Interviewer: The target is 2-C-methyl-D-erythritol 2,4-cyclodiphosphate synthase from Sodalis glossinidius, and the binder is a nanobody.

Target sequence: MRIGHGFDVHKFGGEGPLIIGGVRIPYPQGLLAHSDGDVALHTATDALLGAAALGDIGKLFPDTDSAFKGADSRALLREAWRRIAAKGYRLGNLDITLIAQVPKMALHIPQMRVNIAEDLGCHMDDVNVKATTTEQLGFTGRGEGIACEAVALLVRTS

Starting nanobody: QVQLQESGGGLVQPGGSLRLSCAASGFTLGDNQMSWVRQAPGEGREWVSSIGRRRGFTYYADSVKGRFTIARDNVKNTLYLLMDSLKSDDTAVYYCARYDSKSVEGYGSWGQGTQVTVSS

Here is the predicted structure of the unmutated complex.
């Protein structure tokens, strides 16, 4: 079995849309990024790549590679997974923690889990997403951005 | 033009069964993630079930798991929700929706809804 961890932070900015876990969430701003700013999918991708020892999302999908220019974060997740599965791994489980004071995300979590399970070709029970605040402390508590952590377990296919 | 039309709702006693249908036109149902979403009086919308594109993996809210079955017929371009062991808490308007990640809260196209009432 192999474990991977992802951590990512994005600052609020621009007019949006705010996209988290493949879900467009009502909010006046989006997250600043080169892609669609989906911090949950970026963090999950990094956890999966880390478990496979394939580096991180920036190594696999550099901004300079025209094959991936303009791809949304779900497409990047699916491509990372294709490469991981091709190395003889299957998903054990994936656990994602969204750290944000705003917006409230609980109503969107089931759809995020569906989106990720679709992209990984797994059961929804293998994917968890949870959200927490920082009790109004720090940059997340001040509403300046969203942080995300993810842990992935890979198992070798027989 | 994309259209979704739900049918099959009605009044049923607790423990009863219903089959909801959603006829889709203007797009291929099997190329899209499709969902059932419900709204009880005075409540927000609640996700019930989804079926994925291509391989058609199915997903269920905990409140309906084991009782409801989502299915599609790609020949008829129709989505179904088979509801068994209905409870009073299942009383709601049921909407068929096409998932679109660029739409607010993920649902770009909706039907008009069909009323399901579970009452003794």
């Amino acid at each position: 079995m192999r474990i991977g961890h992802g951590f990512d932070v994005h600052k609020f900015g621009g007019e949006g849309p705010l996209i988290i876990g493949g879900v467009r969430i009502p909010y006046p701003q989006g997250l600043l990024a080169h892609s669609d700013g989906d911090v949950a999918l970026h963090t999950a991708t990094d956890a999966l790549l880390g478990a496979a020892a394939l580096g991180d999302i920036g190594k696999l999908f550099p901004d300079t590679d025209s094959a991936f220019k303009g791809a949304d974060s779900r497409a990047l997740l699916r491509e990372a997974w294709r490469r991981i599965a091709a190395k003889g791994y299957r998903l054990g489980n994936l656990d994602i923690t969204l750290i944000a004071q705003v917006p409230k995300m609980a109503l969107h979590i089931p759809q995020m889990r569906v989106n990720i399970a679709e992209d990984l070709g797994c059961h929804m029970d293998d994917v968890n997403v949870k959200a927490t605040t920082t009790e109004q402390l720090g940059f997340t508590g001040r509403g300046e951005g969203i942080a995300c952590e993810a842990v992935a377990l890979l198992v070798r296919t027989s | 033009q994309v259209q979704l039309q739900e049918s099959g709702g009605g009044l049923v006693q607790p423990g009863g069964s219903l089959r909801l249908s959603c006829a889709a036109s203007g797009f291929t149902l099997g190329d899209n993630q499709m969902s059932w979403v419900r709204q009880a009086p005075g409540e927000g919308r609640e996700w019930v079930s989804s079926i994925g594109r291509r391989r058609g993996f199915t997903y269920y809210a905990d409140s309906v798991k084991g009782r409801f079955t989502i299915a599609r017929d790609n020949v008829k371009n129709t989505l179904y929700l088979l509801m068994d062991s209905l409870k009073s808490d299942d009383t709601a308007v049921y909407y068929c929706a096409r998932y679109d990640s660029k739409s607010v809260e993920g649902y770009g196209s909706w039907g008009q809804g069909t009323q399901v009432t579970v009452s003794s």

Where do they meet?

Designer: At a mostly helical stretch of the target, from His108 to Asp125, and a loop around Gly22 to Pro26. The nanobody's Trp47 and Tyr59 rest against the former, while its CDR3 reaches the loop. Numbering runs sequentially along each chain, with no antibody scheme. All structures and binding outcomes here are computed, and none has been measured.

Interviewer: If Gly52→Ser/Lys102→Glu were adopted, would it be worth keeping?

Designer: No, predicted binding declines. Originally, Gly52 in CDR2 grazes target Glu118, and Lys102 in CDR3 makes a backbone hydrogen bond to target Arg24. The mutant has no reliable placement, and neither change can be blamed alone.

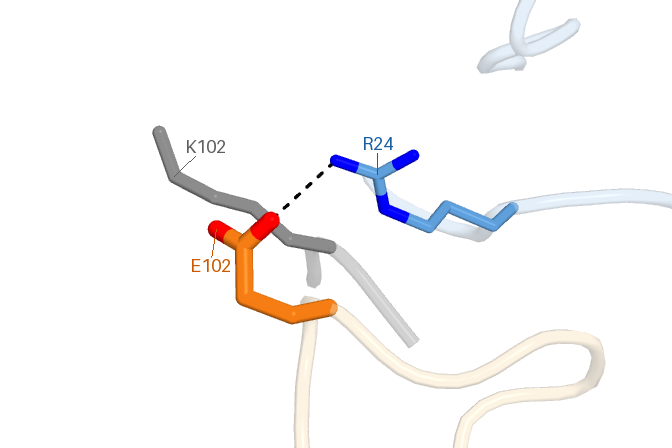
Lys102→Glu with target Arg24, showing the old side chain in gray, the new in orange and the target in blue. Only one of the repeated predictions is pictured each time, with dashes for its possible hydrogen bonds; the text follows the consensus of the predictions, so the two can differ.

Interviewer: What does Ser103→Asp do to the strength of the complex?

Designer: It greatly strengthens the modelled complex, making this the current lead. Either side chain at this CDR3 position only brushes target Arg24. Elsewhere, binder Ser101 gains packing and a hydrogen bond with target Gly22, and binder Arg53 a backbone hydrogen bond to target Glu118. The benefit may therefore be indirect.

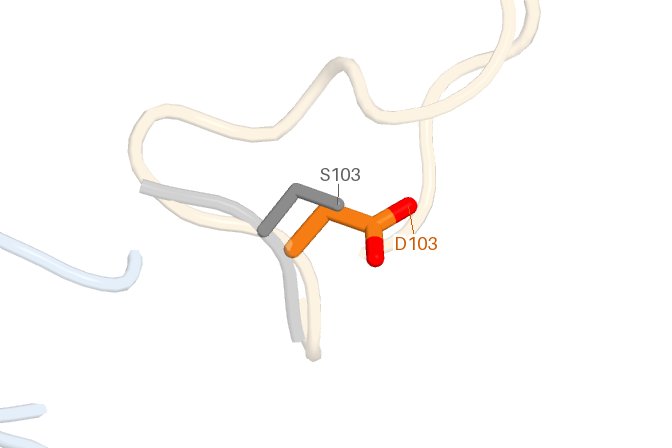
Ser103→Asp, with no target residue near enough to draw.

Interviewer: Is Ser101→Tyr likely to strengthen binding?

Designer: No, it is predicted to weaken it severely. Ser101 in CDR3 sits against target Gly22, hydrogen-bonding to its backbone and to target Arg74. With tyrosine, no dependable binding arrangement emerges. The ring may be too big for a space that suits a small hydroxyl.

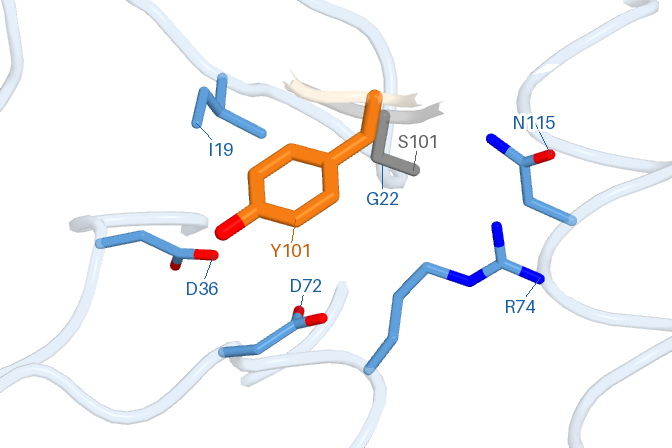
Ser101→Tyr with target residues including Gly22, Arg74 and Asn115.

Interviewer: If Ser50→Ile/Tyr59→Arg/Ser101→Asp were made, would binding suffer?

Designer: Yes, badly, according to the prediction, which cannot place the mutant with confidence. In the current lead's CDR2, Ser50 skims target Val114, while Tyr59 covers target Val114, Ala117, Glu118 and Met124 and hydrogen-bonds to Glu118. Replacing that ring with a charge could be costly, but Ser101's hydrogen bonds are also at stake, and the three effects cannot be separated.

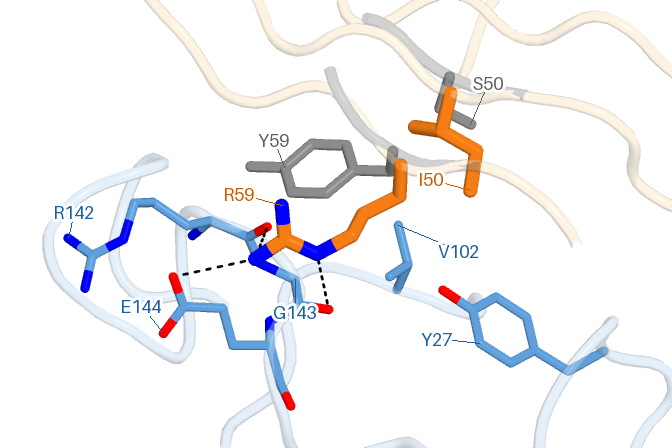
Tyr59→Arg and Ser50→Ile, with the old binder overlaid on the new pose, near target Tyr27, Val102 and Arg142 to Glu144.

Interviewer: Would you tag Tyr99→Ser as better, worse or a tie?

Designer: Slightly better in the prediction, so it becomes the current lead. Tyr99 in CDR3 lies against target Gln111 and Asn115, hydrogen-bonding to Asn115 and the Gly22 backbone. Serine hardly reaches the helix. Perhaps in compensation, binder Ser35 hydrogen-bonds to Gln111, and binder Lys102 meets target Ile19 and forms a salt bridge with target Asp36.

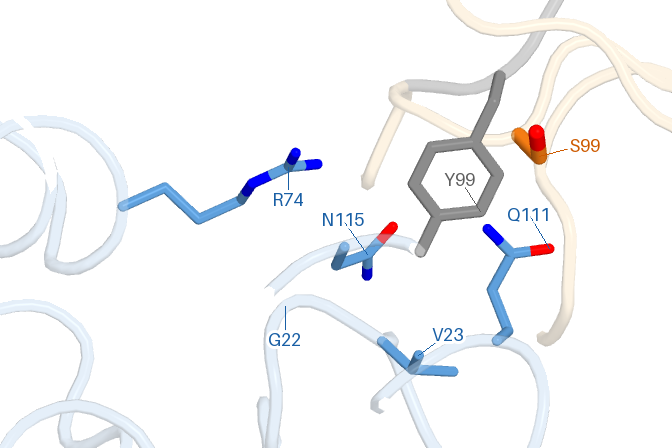
Tyr99→Ser with target residues including Gly22, Gln111 and Asn115.

Interviewer: Should Arg55→Gly/Ser99→Tyr/Glu105→Asp go into affinity maturation?

Designer: No, it seems to undermine predicted binding. Tyr99 recovers its contacts, but removing Arg55 from CDR2 costs a hydrogen bond to the target's Glu118 backbone. Position 105 in CDR3 trades packing against target Pro26 for a backbone hydrogen bond with target Arg24. Binder Ser35 and Tyr59 also lose hydrogen bonds, so there is no single evident cause.

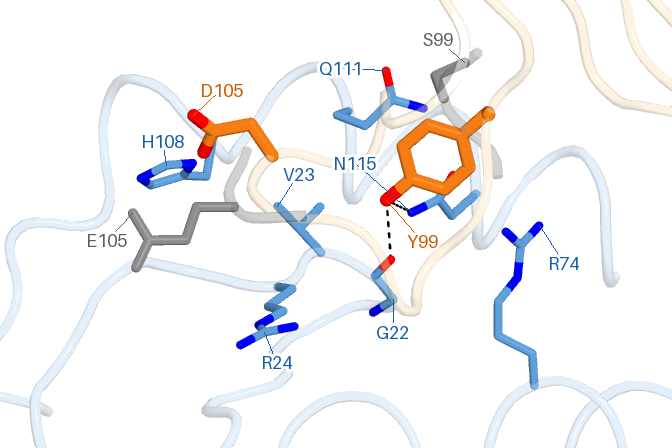
Ser99→Tyr and Glu105→Asp with target residues including Gly22, Arg24, Gln111 and Asn115.

Interviewer: Would Glu105→Gly be worth keeping?

Designer: No, computed binding declines. Glycine pairs its backbone with that of target Arg24, but contact with target Pro26 goes and the nanobody shifts. Binder Ser35 and Tyr59 again lose their hydrogen bonds to target Gln111 and Glu118, which may outweigh the contacts gained.

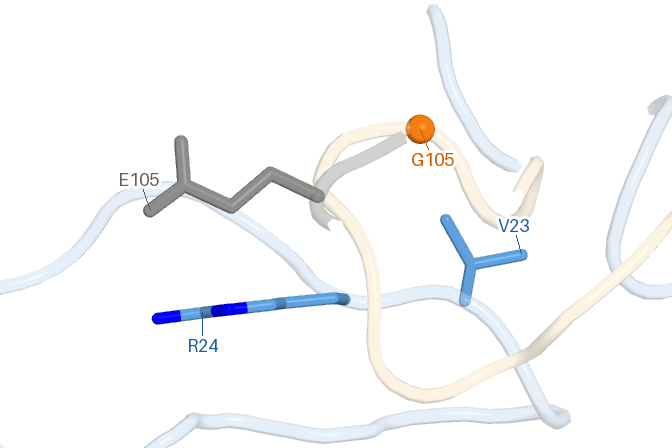
Glu105→Gly, with the old binder overlaid on the new pose, beside target Val23 and Arg24.

Interviewer: What does Phe57→Met do to the strength of the complex?

Designer: Nothing notable in the model, so the current lead stays. Phe57 in CDR2 only grazes target Glu118, whereas flexible methionine settles against target Cys122 and His123. Losses elsewhere, including binder Lys102's salt bridge, may cancel that gain.

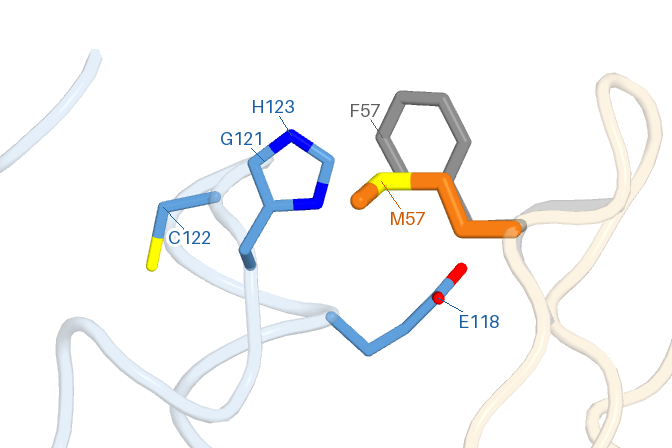
Phe57→Met with target Glu118, Gly121, Cys122 and His123.

Interviewer: Is Phe57→Met/Ser99→Tyr/Asp103→Ala likely to strengthen binding?

Designer: Yes, a slight gain is predicted, and all three enter the current lead. Met57 lies against target Gly121 and Cys122. Tyr99 hydrogen-bonds to the target's Gly22 backbone and contacts its Arg74 and Asn115. Ala103 gives up the backbone hydrogen bond that Asp103 has by now formed with target Arg24. The credit belongs to the combination.

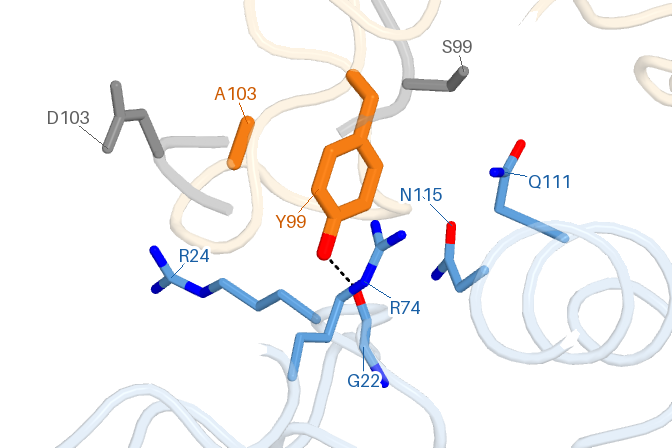
Ser99→Tyr and Asp103→Ala with target residues including Gly22, Arg24, Arg74 and Asn115.

Interviewer: If Gly52→Ala were made, would binding suffer?

Designer: Yes, modelled binding suffers greatly. Alanine presses against target Glu118, which glycine scarcely reaches. Binder Gln33 switches its hydrogen bonds from target Arg74 and Asn115 to Gln111 and Glu118, and binder Ser50 loses its packing against target Val114. The added methyl may disturb the surrounding fit.

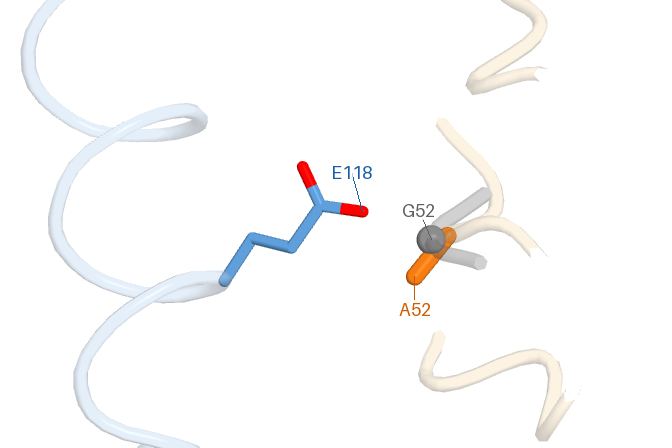
Gly52→Ala with target Glu118.

Interviewer: Is Tyr99→Asp better, worse or a tie?

Designer: Worse, by prediction. Aspartate loses the ring's contacts with target Gly22 and Arg74 and only just reaches Asn115, while binder Tyr107 loses its hydrogen bond to target Gln111. Since serine is tolerated here in an earlier lead, size alone is an unlikely explanation. The charge or the changed surroundings may matter.

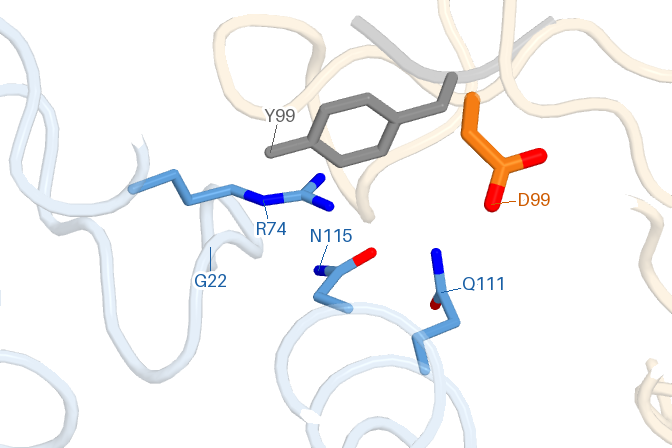
Tyr99→Asp with target Gly22, Arg74, Gln111 and Asn115.

Interviewer: Should Glu105→Gly, made on the current lead, go into affinity maturation?

Designer: Yes, it seems to boost predicted binding, and it is carried forward. Packing against target Pro26 and His108 disappears, but the backbone pairing with target Arg24 survives, and binder Gln33 and Tyr99 both engage target Gln111. The same change hurts earlier, so its value apparently depends on what occupies binder positions 57, 99 and 103.

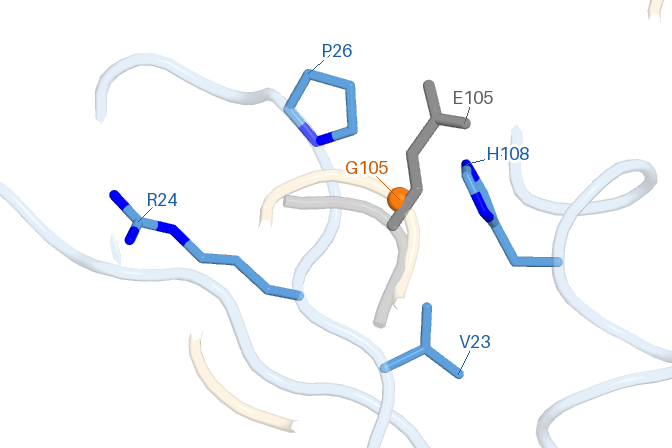
Glu105→Gly with target Val23, Arg24, Pro26 and His108.

Interviewer: If Ser50→Met were adopted, would it be worth keeping?

Designer: No, expected binding falls sharply. Serine contacts target Val114, and methionine reaches Pro110 as well. However, binder Trp47 loses its packing against Val114, and binder Gln33 its hydrogen bond to target Asn115. The longer side chain probably crowds its neighbours.

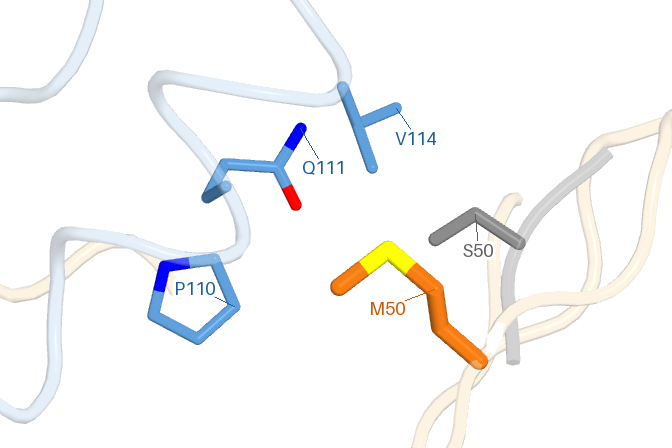
Ser50→Met with target Pro110, Gln111 and Val114.

Interviewer: What does Ala103→Ser do to the strength of the complex?

Designer: Nothing notable is predicted, so alanine stays. Both residues make only glancing contact with target Arg24, which suggests the hydroxyl has little to do here.

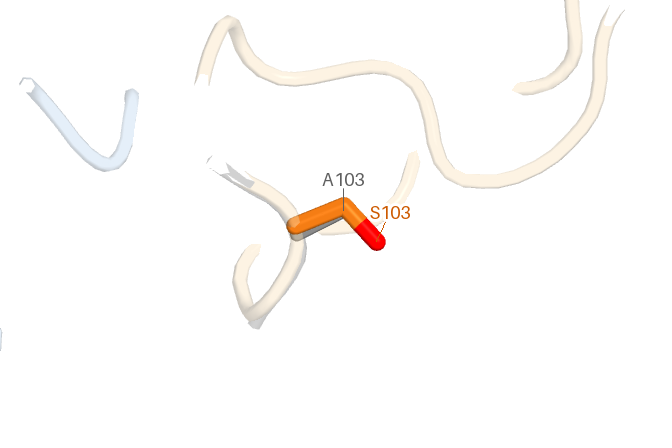
Ala103→Ser, with no target residue near enough to draw.

Interviewer: Is Gly52→Ala/Gly56→Asp likely to strengthen binding?

Designer: Yes, predicted binding improves, and both are kept. Ala52 rests against target Glu118, which gains a hydrogen bond from binder Gln33 and loses its contacts with binder Tyr59. In CDR2, Gly56 brushes Glu118, but Asp56 has no lasting target contact. The contacts don't explain why alanine now fares differently. Asp56 may help, but Gly105 has also arrived since Gly52→Ala alone.

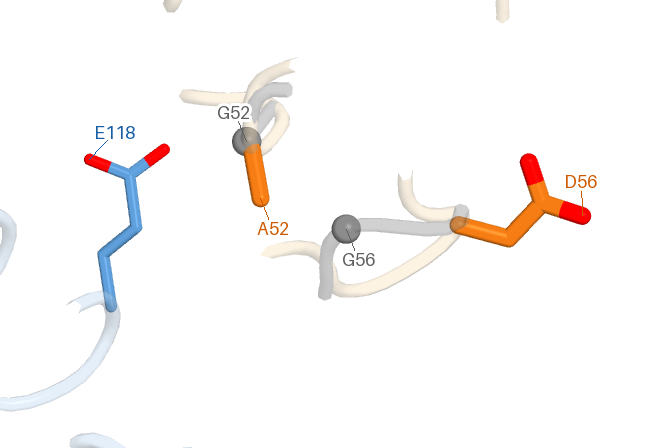
Gly52→Ala and Gly56→Asp with target Glu118.

Interviewer: Which design comes out best overall?

Designer: That one, carrying Gly52→Ala/Gly56→Asp/Phe57→Met/Ser103→Ala/Glu105→Gly. It is predicted to bind far better than the start, with a confidently modelled interface.

Final sequence: QVQLQESGGGLVQPGGSLRLSCAASGFTLGDNQMSWVRQAPGEGREWVSSIARRRDMTYYADSVKGRFTIARDNVKNTLYLLMDSLKSDDTAVYYCARYDSKAVGGYGSWGQGTQVTVSS

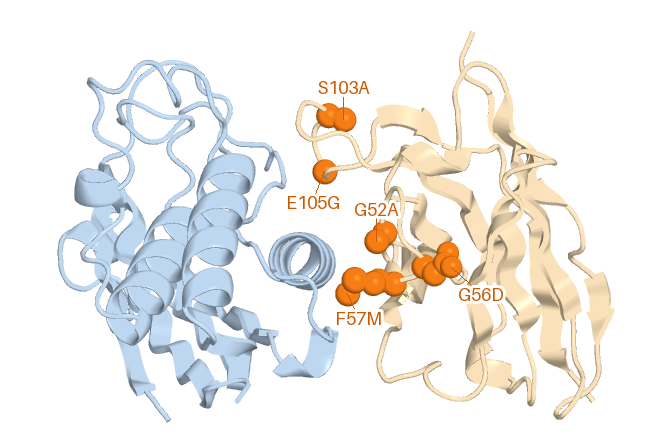
The whole final complex, with the target pale blue, the binder pale orange and side chains that differ from the start as orange spheres.

Interviewer: So what does this target want from a binder?

Designer: The predictions favor aromatic cover over target Val114 and Met124, supplied by binder Trp47 and Tyr59. Nearby, binder Met57 lies against target Gly121 and Cys122, and binder Lys65 pairs with target Asp125. The helix's polar side chains take hydrogen bonds: binder Gln33 reaches target Gln111, Asn115 and Glu118, and binder Tyr107 also bonds to Gln111. Binder Tyr99 bridges helix and loop, although serine can serve in some surroundings. Along the target loop, binder Val104 provides nonpolar packing, while positions 102 and 105 hold target Arg24 through their backbones.

They also favor keeping the small serines at binder positions 50 and 101, and avoiding both bulk there and aspartate at 99. Alanine at 52 and glycine at 105 are favored only in particular combinations, so judge each change by the whole interface, since an added contact can cost others nearby.